# Side-chain replacements in a minibinder against a fungal CMP/dCMP-type deaminase domain protein

The starting design was an 84-residue helical minibinder against a CMP/dCMP-type deaminase domain-containing protein from leotiomyceta. All structures and outcomes here were computed, with no measured affinities behind them.

Target: MSSLSLNESHLAFMKAALSEARKSPPRDTNFCVGAVIVNTSTNTIIATGYTLEMPGNTHAEESALKKLATQHNTTEEGLNNVPDLASQQHAIYTTMEPCSRRLSSNKSCTDRILGQTKWLKAVYYGVGEPETFVQENTGRGKLVAAGLHVQHVPGLEDEILATAKAGHKDK

Starting binder: MSQRERIRRELIRFATKHDLVKYGIDDDVADFLAEVVEAYLDNGVGDEDFDRFVGRLLAKRFDAEQIRIAVAILRRFVEYLRAL

The binder sat mostly against target loops. Its own loop after helix 1 reached target T29–F31, L103 and E129–E136, while helix 4 lay along target R101, L103, F133 and V134. Each variant was compared with the parent sequence, meaning the best design up to that point.

## F62Y/Q66L

In the F62Y/Q66L variant, predicted recognition of the target improved. Binder Y62, in the loop before helix 4, kept phenylalanine's contact with target L103 and added a hydrogen bond to its backbone. On helix 4, L66 still lay against target R101 and L103 but lacked glutamine's bond to the R102 backbone. Either replacement could have contributed, and both were carried forward.

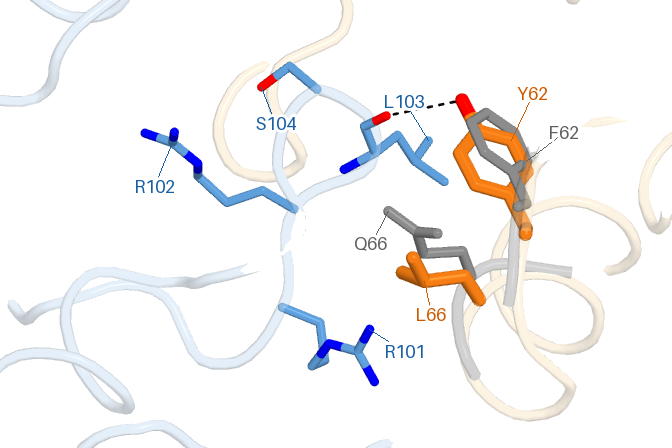
F62Y and Q66L near target R101–S104, with old side chains gray, new ones orange and target residues blue. Only one of the repeated predictions is pictured each time, with dashes for its possible hydrogen bonds; the text goes by what most predictions agree on, which may be fewer bonds.

## G24D

G24D made the predicted hold neither tighter nor looser. The binder's loop glycine had only grazed target S104, whereas aspartate hydrogen-bonded to N57 and S104 and formed a salt bridge with R102. The cost of stripping water from a carboxylate may have cancelled those gains. The parent sequence stayed.

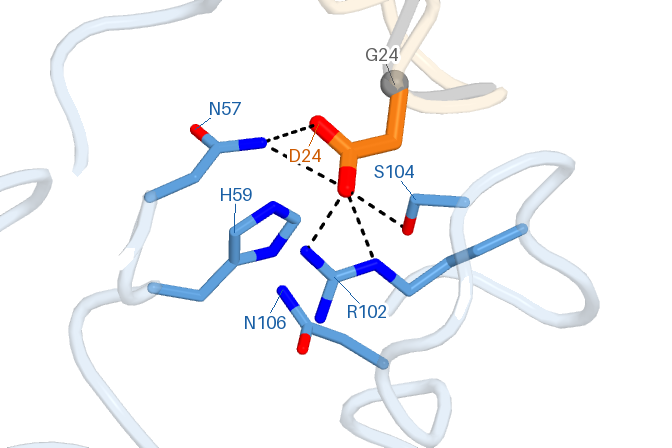
G24D beside target N57, H59, R102, S104 and N106.

## G24N

The binder with G24N was a stronger predicted hit. Unlike glycine, asparagine hydrogen-bonded to target N57, S104 and the T29 backbone. An amide can donate as well as accept hydrogen bonds, which probably suited this polar site better than aspartate did. N24 joined the parent sequence.

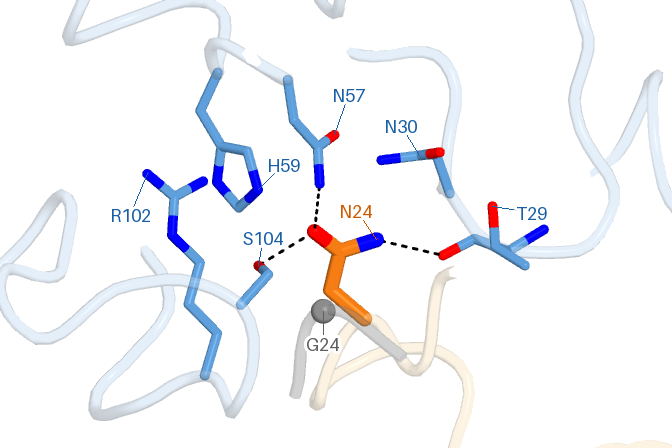
G24N among target T29, N30, N57, H59, R102 and S104.

## K22M/I73V

With K22M/I73V, the complex was predicted to form far less readily. Binder loop residue K22 had made salt bridges with target E129 and E136 and a hydrogen bond to the P130 backbone. Methionine kept only a contact with E129. On helix 4, the shorter V73 largely lost isoleucine's contact with target V134. I suspect the missing charge, but the replacements were not separated.

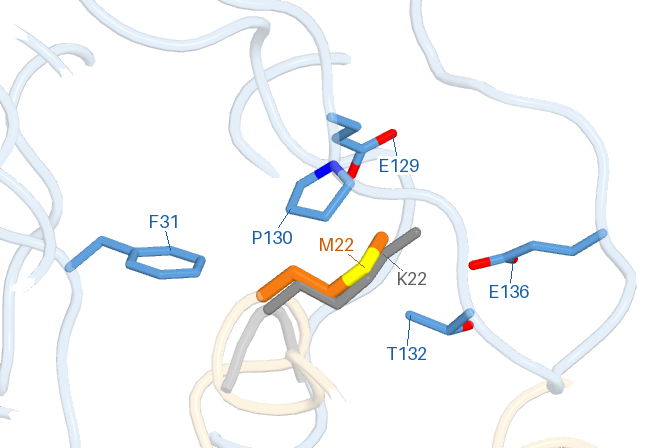
K22M near target F31, E129, P130, T132 and E136.

## T16R/A72E

Next came T16R/A72E, predicted to reduce binding. On binder helix 1, T16 had no lasting contact, while arginine paired with target D28 but also approached the like-charged K171. On helix 4, E72 reached target V134, where alanine had just brushed F133. Binder L20 and Y23 lost contacts with target T132 and V134, respectively, so the new interactions may have disturbed existing ones.

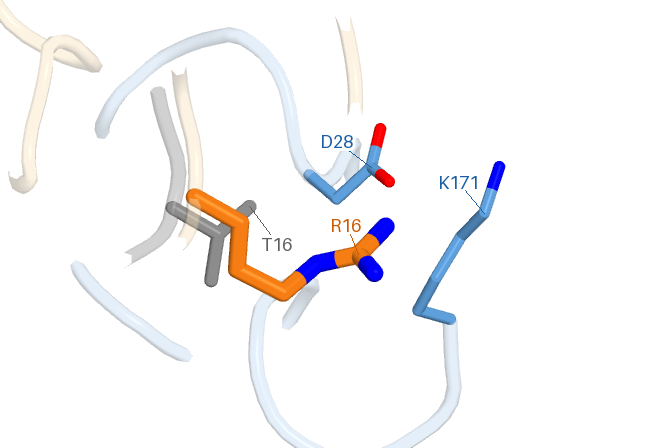
T16R with target D28 and K171.

## Y62F/L66Q

The expected effect of Y62F/L66Q on affinity was strongly detrimental. This restored the binder's original pair while keeping N24. Q66 regained its bond to the target R102 backbone, but F62 could not bond to the L103 backbone, and binder N24 lost its link to target T29. The result supported Y62 and L66 as a pair, without dividing the credit.

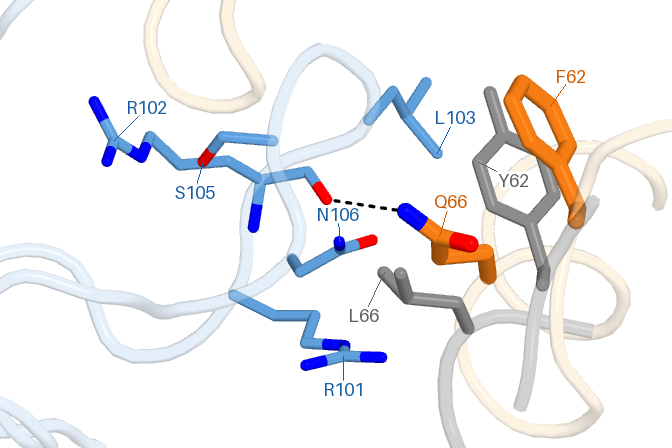
Y62F and L66Q near target R101, R102, L103, S105 and N106.

## I67V/A72E

In the I67V/A72E variant, predicted recognition about equalled that of the parent sequence, which was kept. Neither isoleucine nor valine at 67, on binder helix 4, engaged the target consistently. E72 reached further than alanine, resting against target F133 and V134. Its apparent tolerance here suggests, without proving, that T16R caused the earlier decline.

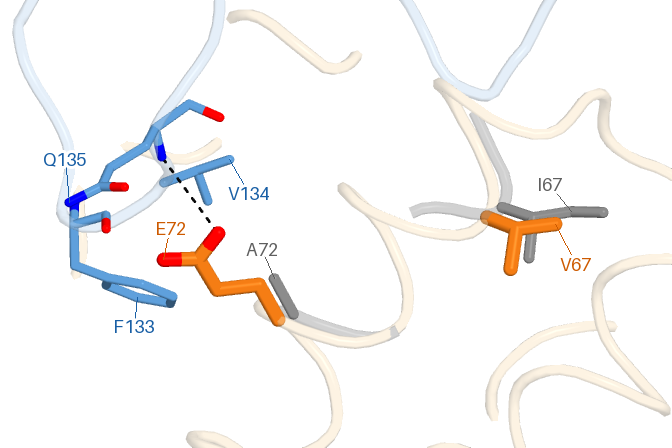
I67V and A72E near target F133, V134 and Q135.

## F14Y/Y62F

F14Y/Y62F loosened the modelled hold. On binder helix 1, either ring at 14 lay against target F133. F62 still touched target L103 but gave up the backbone hydrogen bond. That loss is a plausible cause, although F14Y may have contributed.

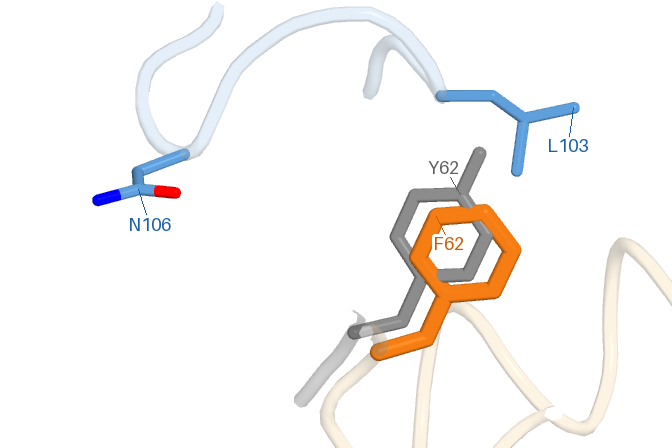
Y62F beside target L103 and N106.

## L20E

The binder with L20E was a much weaker predicted hit. Like leucine, the loop glutamate touched target T132 and F133, but the whole binder shifted. Binder F14 left target F133, and binder V21 left target N30 and F31. A charge probably fitted poorly into the nonpolar cluster around F133.

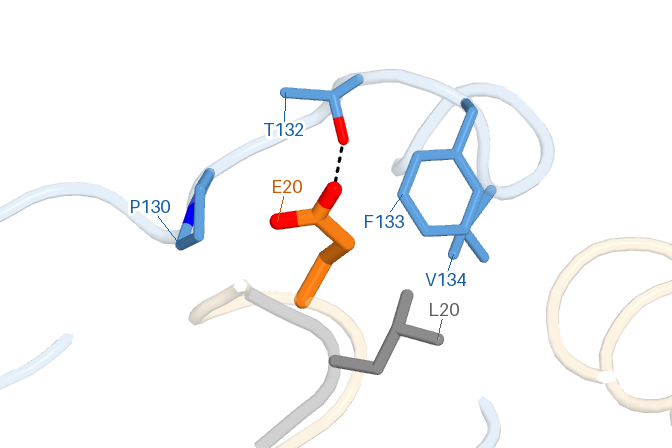
L20E near target P130, T132, F133 and V134.

## K22Q/N24D

With K22Q/N24D, the complex was expected to form less readily. Binder Q22 kept the bond to the target P130 backbone but lost both of lysine's salt bridges. D24 traded asparagine's bond to the target T29 backbone for a salt bridge with R102. Both losses fit the earlier results at these positions, and either could have mattered.

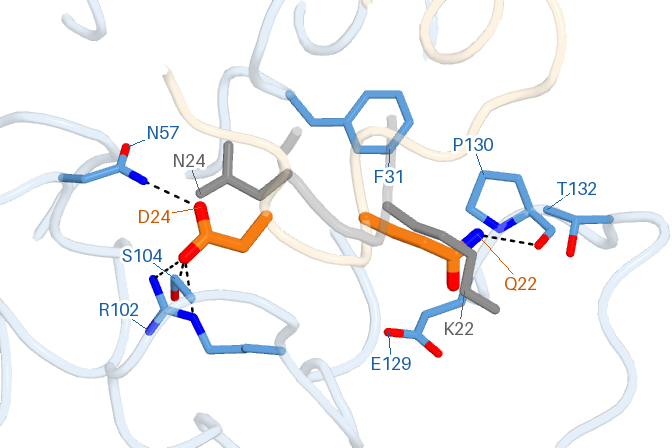
K22Q and N24D among target F31, N57, R102, S104, E129, P130 and T132.

## N24T

N24T was predicted to reduce binding. Threonine stayed against target S104 and found a hydrogen bond to H59, but lost asparagine's bonds to T29, N57 and S104. Its short, branched side chain probably could not span those partners.

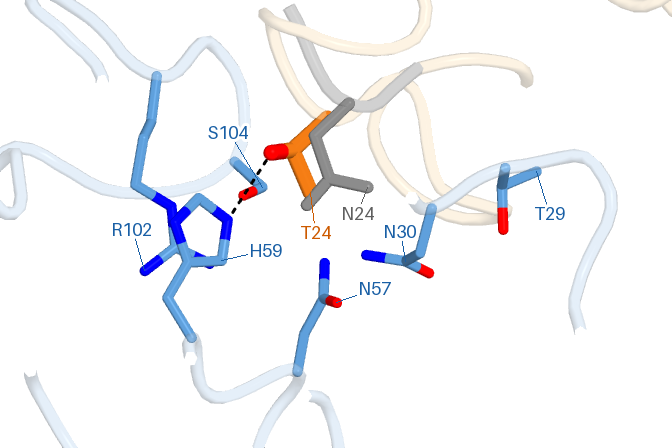
N24T among target T29, N30, N57, H59, R102 and S104.

## A72W

For A72W, the expected effect on affinity was severely detrimental. Tryptophan covered target F133 and V134, which alanine had hardly reached. Meanwhile, binder F14, L20 and Y23 lost contacts with target F133, T132 and V134, respectively. The bulky ring seems to have crowded out its neighbours in a way the more flexible glutamate need not.

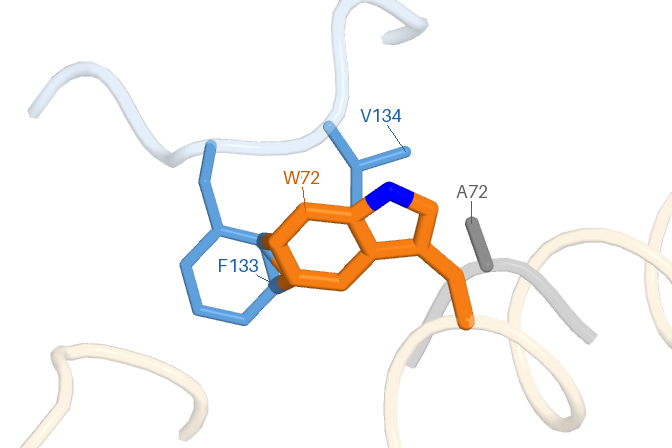
A72W against target F133 and V134.

## Y23Q/R61Q

In the Y23Q/R61Q variant, predicted recognition was far poorer. Binder Y23 had paired backbone to backbone with target L103, nestled against L103, V134 and E136, and hydrogen-bonded to E136. With glutamine there, the binder repositioned, and Q23 met target F31, V33, T51 and H59–E61 instead. Binder R61, on helix 3, had only skimmed target L103 and N106, and Q61 made no lasting contact. Losing the tyrosine is therefore the likelier cause, though it was not tested alone.

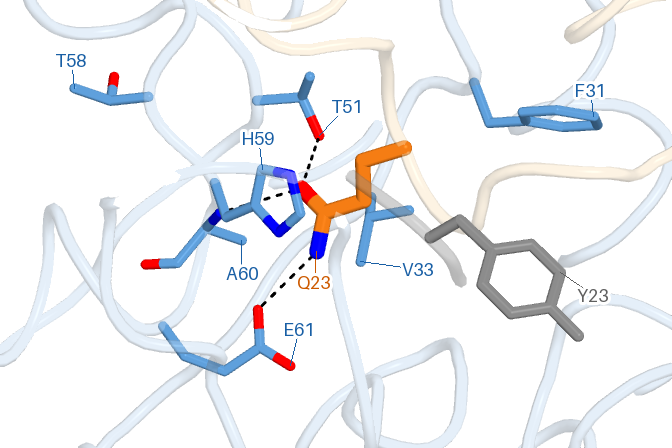
Y23Q, with the old binder laid onto the new pose, near target F31, V33, T51 and T58–E61.

## Y62L

Y62L gave a looser predicted hold. Leucine scarcely reached target L103 and could not replace tyrosine's bond to its backbone. This single replacement supported Y62 in its own right, probably for both the reach of its ring and its hydroxyl.

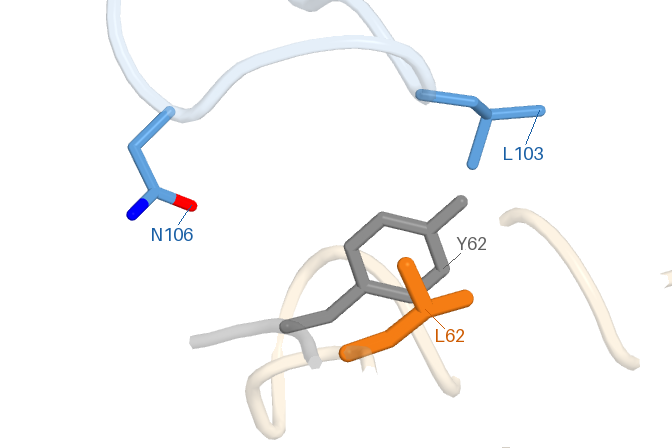
Y62L beside target L103 and N106.

## R61K

The binder with R61K was a comparable predicted hit, and the parent sequence stood. Arginine had brushed target L103 and N106, and lysine brushed only N106. Keeping the charge at such a peripheral position apparently changed little.

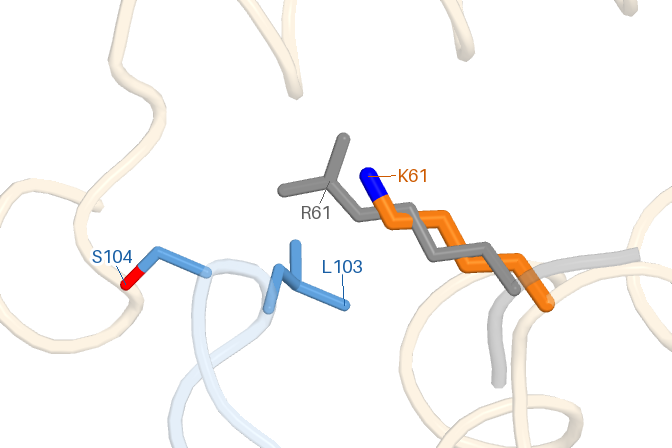
R61K near target L103 and S104.

## The resulting design

The best design carried G24N/F62Y/Q66L. It was predicted to bind far better than the start, with a confidently modelled interface.

Final binder: MSQRERIRRELIRFATKHDLVKYNIDDDVADFLAEVVEAYLDNGVGDEDFDRFVGRLLAKRYDAELIRIAVAILRRFVEYLRAL

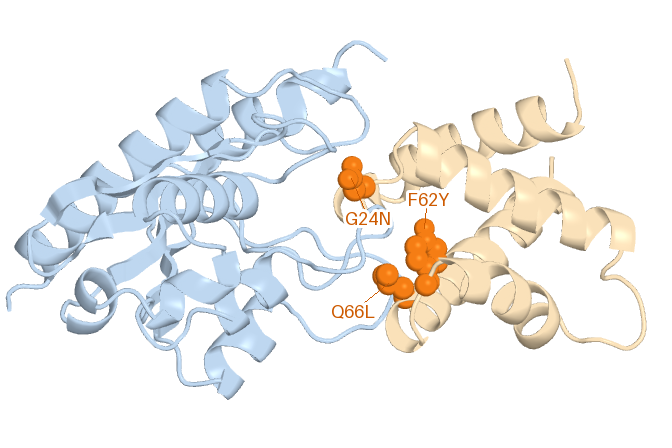
The final complex, with the target pale blue, the binder pale orange and side chains that differ from the start as orange spheres.

## What this target wants

The predictions favor a binder loop with distinct chemistry at each position: nonpolar L20 against target T132 and F133, positive K22 between target E129 and E136, aromatic Y23 against target L103 and V134, and an amide at 24 linking target T29, N57 and S104. The evidence for K22 and Y23 came only from paired replacements.

They also favor tyrosine at binder 62, bonded to the target L103 backbone, together with leucine at 66 against target R101. Binder D63 and E65 paired with that arginine, while F14, H18, I69, I73 and R76 covered target F133 and V134, though none of these was tested alone.

The models argue against a negative charge at binder 20, a bulky ring at 72, threonine or aspartate in place of N24, and probably a neutral residue at 22. Conservative replacements at 61 and 67 appeared tolerated. Extra contacts or salt bridges were not enough in themselves, especially when they came at the expense of existing ones.